# Side-chain replacements in a minibinder against an Imperialibacter response regulator

The target is a two-component system response regulator, of unclassified family, from Imperialibacter.

Target sequence: MIQETEDQPYLLLADDSEEDADLTARVLRGGKLIEHVVHFYDGAQLLDYVFSSSFRAHPLLLLLDLDMPKTHGLEVLRKMKGDGDKKHIPVVVMSGCSDEGVIKQTYELGVNGFVRKHTQFEKFKEEILHVGEFWLKTNYYPGFWNSRQV

Starting binder sequence: SRMVDKILRKLRLYLRKNVTKEQEQIVVKIVYDVAEKYKNLTLEQAMASIKAELTKGLDENGFPQKTKDKVIMIVLVTHDDES

Folding the sequences together gives this model.
């Protein structure tokens, strides 16, 4: 089936803050790192999408706000990394809290990165650019050749 | 202006869930004055002044850091988007 092998590459973003999500998408687009950002305010809705029969093409990256109130971000991470197929999707966690115990727990669950979610506008932009440059332009991931990005 | 109106709309959505009605009116006034003053400058030109003046007004009215950070983020993100 045409699973958008002509599809544009995309990023999944899970974040309940409209401002943070808007800024993230604008920074990534402005840096020409990715055009299509698929945003979910709710981790449960993200999981419903990712585990649905309509999910075909892997995103290049999931940016996961660990602090979302409705679905614990750790549960999203656990389900993604516990699945034989979805575990190949890079997951970078963003959190305003850098509690060492939480960091260790995300790494035990197989997170690909843990970054600080800054409250200051400039630092937030800078961090998103750093994450985007590595994960969207530098990183090689499983299925890269099948996505027609080559 | 369209930018100032958008800032105030987003601000009220946050404030009505997070502060009292009296506090909301105080913050709205502070933000309106600052946003109106700098509405015709780019964010690059105005960001430091906006941050300083919002911080001052919110501090003088005793708002906690969490509220200050969020209010400033709303203003800067919207100003960046509209300019």

Every structure and every effect on binding described here is predicted by computation, not measured.

## Variant 1: M73L

What happens when leucine replaces M73 in the binder's helix 4?

Result: Computed binding goes down relative to the template, the best design so far, which remains the starting binder. M73 rests against target T119 and F121, whereas the leucine variant cannot be placed reliably on the target. Leucine is also hydrophobic, but its shorter, branched shape may fit less well.

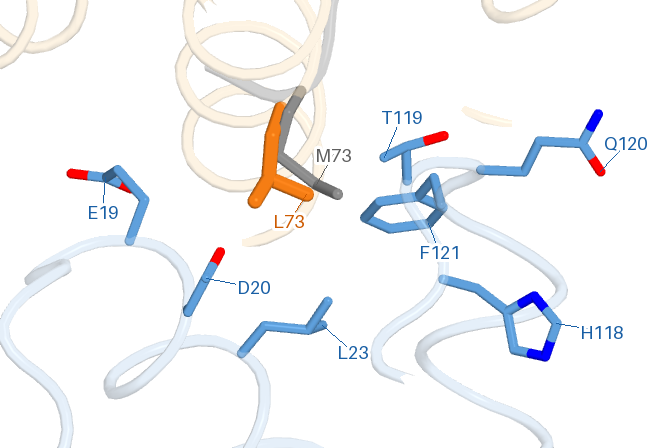
M73L is shown near target T119 and F121, with the old side chain in gray, the new one in orange and target residues in blue. Dashes in these pictures mark polar contacts in a single prediction; the text counts only contacts that most of the models share.

## Variant 2: K51H

How does histidine fare in place of K51 in the binder's helix 3?

Result: The calculation disfavors K51H, so lysine stays. K51 forms a salt bridge with target E122, and the variant has no dependable binding geometry. Histidine is shorter and mostly uncharged at neutral pH, so it probably cannot sustain that pairing.

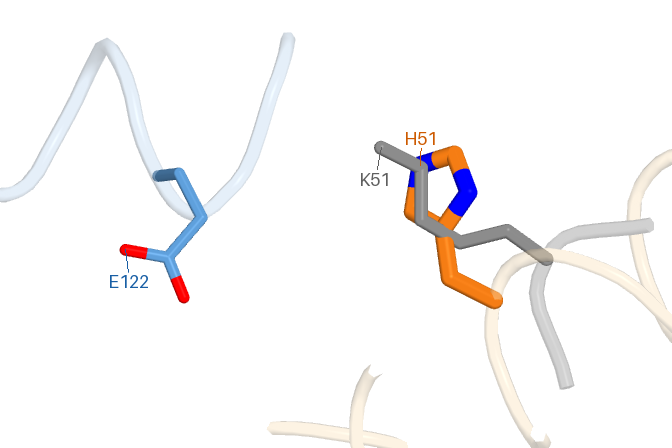
K51H is shown beside target E122.

## Variant 3: D69L

What follows from replacing D69, in the binder's helix 4, with leucine?

Result: Computed binding drops, and the template is unchanged. D69 touches target T119 and forms a hydrogen bond with it. A leucine side chain cannot make such a bond, a plausible cost, although the variant's own contacts are uncertain.

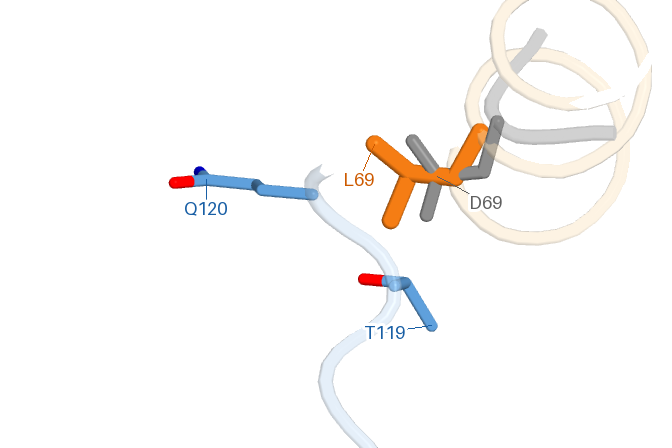
D69L appears with target T119 and Q120.

## Variant 4: M73I

How does isoleucine compare with methionine at binder position 73?

Result: M73I is strongly disfavored by the calculation and is set aside. No trustworthy complex emerges to show what becomes of the contacts with target T119 and F121. Isoleucine branches right next to the backbone, which may suit both the helix and this surface less well than leucine does.

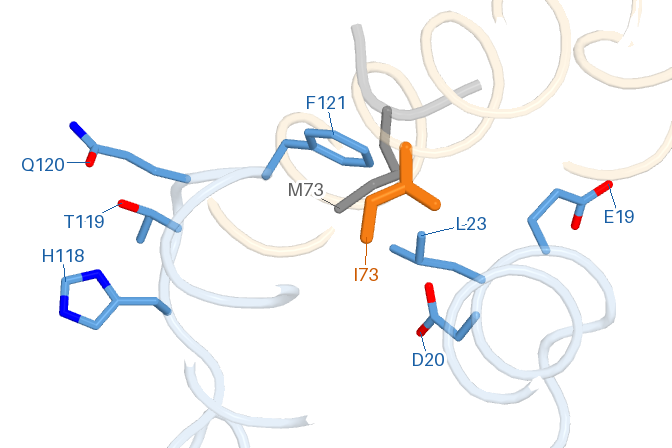
M73I is drawn among target residues including L23, T119 and F121.

## Variant 5: M47N

What does asparagine do in place of M47 in the binder's helix 3?

Result: Computed binding falls, and M47 is kept. The methionine lies against target F121 and E122, while the variant's placement is unresolved. A shorter, polar amide is probably a poorer partner for the aromatic ring.

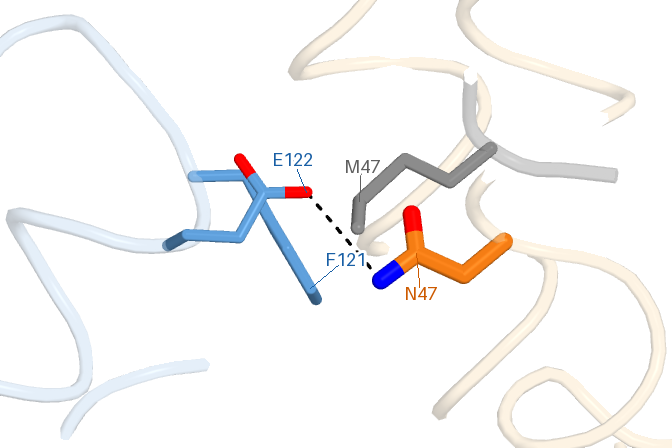
M47N is shown with target F121 and E122.

## Variant 6: L76T

What is the effect of threonine in place of L76 in the binder's helix 4?

Result: Computed binding goes down sharply, so the template keeps leucine. L76 presses against target F121, and the prediction finds no convincing arrangement for the variant. Threonine offers less reach and less nonpolar surface, and is less at home in a helix, any of which could contribute.

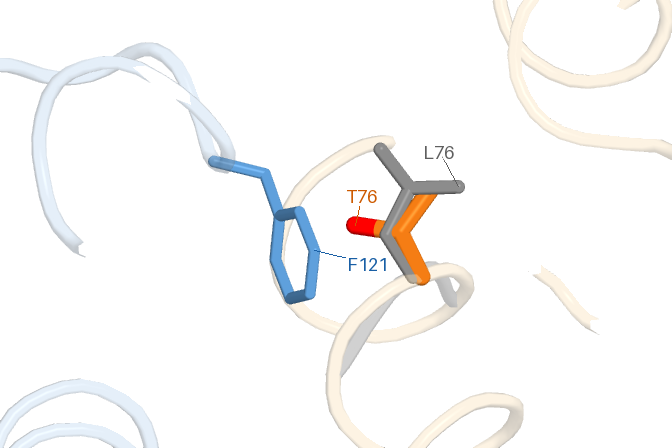
L76T is shown near target F121, with the variant laid onto the earlier design's pose.

## Variant 7: D69I

How does the binder respond to isoleucine at position 69?

Result: The calculation strongly disfavors D69I, and aspartate remains. Like leucine, isoleucine lacks a side-chain group that could hydrogen bond to target T119. Its branching near the backbone might explain the larger penalty, but the modelled complex is too uncertain to confirm this.

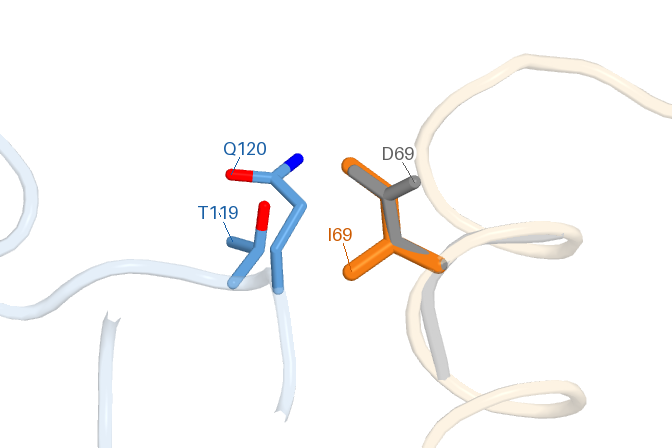
D69I appears beside target T119 and Q120, with the variant superimposed on the earlier design's pose.

## Variant 8: M47S

What happens with serine at binder position 47?

Result: M47S is disfavored by the calculation and is not carried forward. Methionine's contacts with target F121 and E122 give way to an ill-defined interface. Serine and asparagine are both shorter and more polar than methionine, suggesting that this position benefits from a long nonpolar side chain.

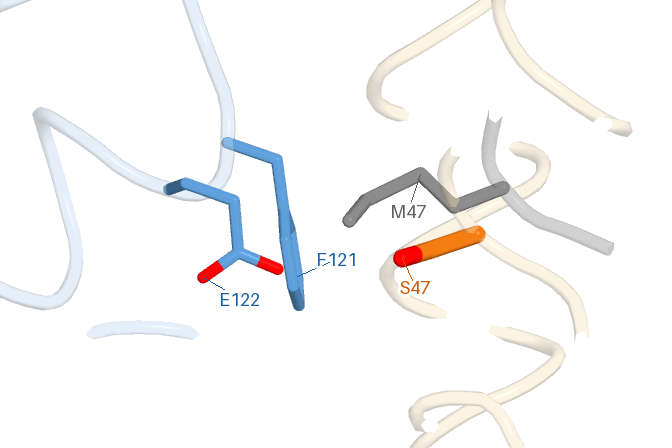
M47S is drawn next to target F121 and E122.

## Variant 9: L76V

How does valine fare at binder position 76?

Result: Computed binding goes down, leaving the template as it is. The variant has no reliable placement, but valine may fall short of target F121, which leucine reaches. Valine resembles threonine in shape yet costs less, hinting that nonpolar character matters here as well as length.

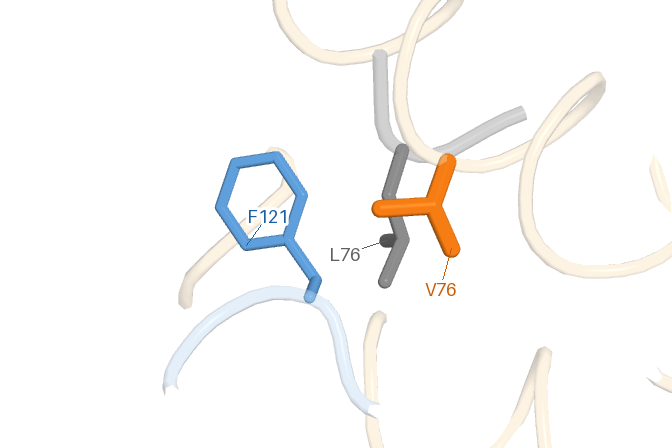
L76V is shown alongside target F121.

## Variant 10: M73G

What follows when glycine takes binder position 73?

Result: Computed binding falls steeply, and methionine stays. Glycine removes the side chain that meets target T119 and F121, and the resulting complex is poorly defined. Lost packing and a more flexible helix 4 are both reasonable explanations.

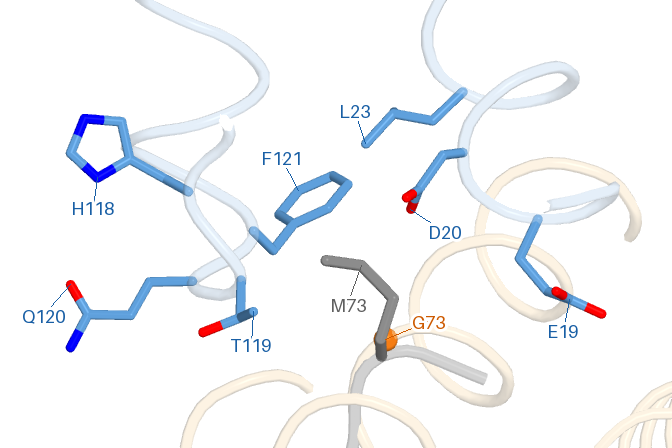
M73G appears with target residues including T119, Q120 and F121.

## Variant 11: V77Q

What does glutamine do in place of V77 in the binder's helix 4?

Result: V77Q is heavily disfavored by the calculation, so valine is retained. V77 nestles against target L23 and F121 and has a backbone hydrogen bond with target R26. Glutamine's contacts cannot be assigned with confidence, but its longer, polar side chain probably suits this hydrophobic patch poorly.

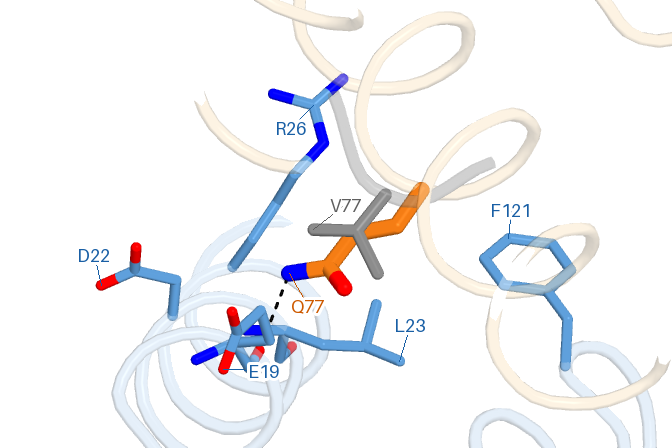
V77Q is shown with target residues including L23, R26 and F121.

## Variant 12: M73R

How does arginine compare with methionine at binder position 73?

Result: The calculation disfavors M73R, and the template stands. The variant yields no credible docking arrangement. Arginine's long, flexible stem might partly mimic methionine against target T119 and F121, which would fit a smaller loss than with glycine or isoleucine, but its charged tip may be hard to accommodate.

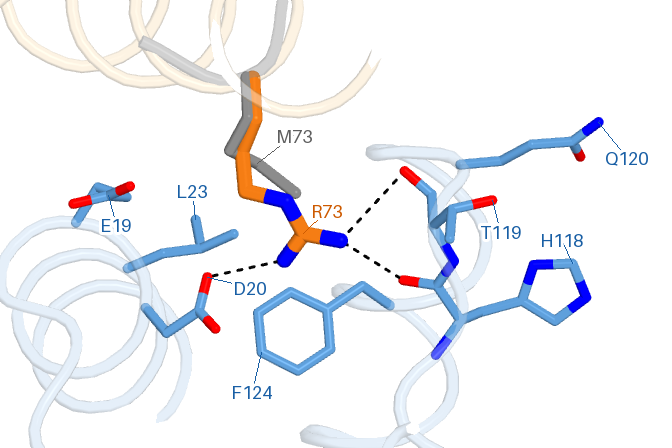
M73R is drawn near target residues including D20, T119 and F124.

## Variant 13: D80E

What happens when glutamate replaces D80 in the binder's helix 4?

Result: Computed binding goes up, and this variant becomes the template. D80 forms a salt bridge with target R26 and touches target F121. E80 gives up the F121 contact, but lies against R26 and forms salt bridges with both R26 and target K125. Meanwhile, binder D81 loses its packing against R26. Glutamate carries the same charge on a side chain one carbon longer, and that reach probably lets it engage both basic residues.

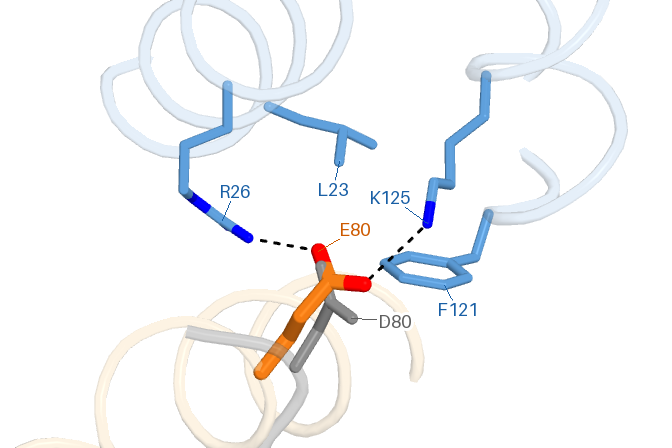
D80E is shown with target L23, R26, F121 and K125.

## Variant 14: M73L

How does leucine fare at binder position 73 now that the template carries D80E?

Result: Computed binding goes down a long way, so the template keeps M73 alongside E80. Here methionine contacts target F124 as well as T119 and F121, while the leucine variant again lacks a dependable placement. The loss is larger than on the starting binder, perhaps because there is more packing to disturb.

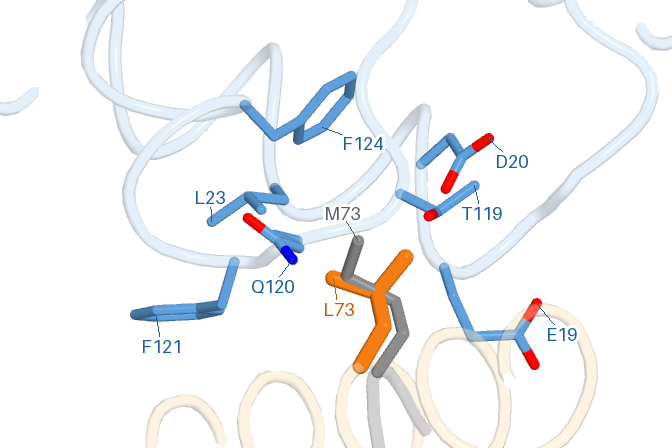
M73L appears among target residues including T119, F121 and F124.

## Variant 15: T78V

What is the effect of valine in place of T78 in the binder's helix 4?

Result: T78V is favored by the calculation and joins D80E in the template. T78 has no consistent contact with the target, whereas V78 leans on target R26. Exchanging a hydroxyl for a methyl group plausibly gives a better partner for the nonpolar stem of that arginine.

Contacts also shift elsewhere, so the gain may not be purely local. Binder Y14 now meets target E19, and binder K10 settles against target D22 while coming close to the like charge of R26. Binder K70 loses its hydrogen bond to target S17 and its salt bridge with E19, and binder I74 no longer touches E19.

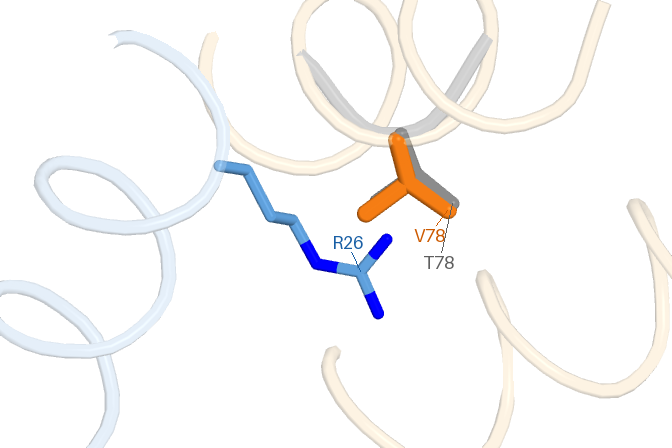
T78V is shown beside target R26, with the old binder laid onto the new pose.

## Variant 16: K10V

What follows from replacing K10, in the binder's helix 1, with valine?

Result: Computed binding goes up sharply, and K10V enters the template. K10 rests against target D22 and forms a salt bridge with it, but also sits near the positive charge of target R26. V10 instead contacts target E19, and binder L13 gains a contact with E19 too. Relief of repulsion, together with the new packing along helix 1, probably outweighs the lost salt bridge. A charge pair is best judged together with the other charges around it.

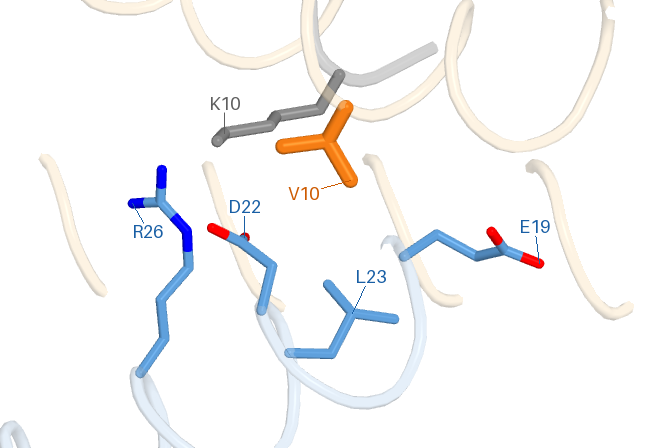
K10V is drawn with target E19, D22, L23 and R26.

## The design with K10V, T78V and D80E

The best design of the series carries these three replacements, and the calculation strongly favors it over the starting binder. Its interface is predicted with confidence.

Final binder sequence: SRMVDKILRVLRLYLRKNVTKEQEQIVVKIVYDVAEKYKNLTLEQAMASIKAELTKGLDENGFPQKTKDKVIMIVLVVHEDES

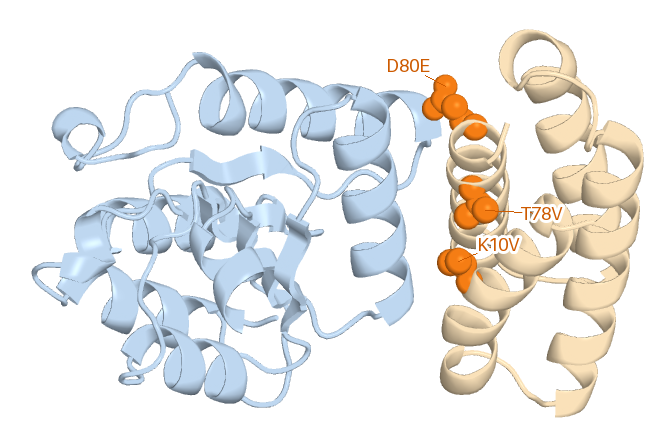
The whole final complex is shown with the target in pale blue, the binder in pale orange and the side chains from K10V, T78V and D80E as orange spheres.

## What this target wants from a binder

The predictions favor a hydrophobic cluster around target F121, supplied by binder L43, M47, M73, L76 and V77. Shape appears to matter as much as nonpolar character: methionine outranks every alternative tried at 73, and leucine outranks both shorter residues at 76. Smaller polar side chains at 47 and glutamine at 77 are disfavored, while position 43 is untested.

Around that cluster, the predictions favor complementary polar groups with enough reach. Lysine at binder position 51 pairs with target E122. Glutamate at 80 pairs with target K125 in the final model, where binder D81 and E82 form the salt bridges with target R26. Aspartate at 69 is preferred to leucine or isoleucine beside target T119, although the final model shows only packing there, so the hydrogen bond may not be the whole explanation.

Finally, the predictions favor valine at binder position 78, against target R26, and at position 10, against target E19. They argue against placing a positive charge near R26, even one that makes a salt bridge, and against shortening or adding polarity to the side chains that surround F121.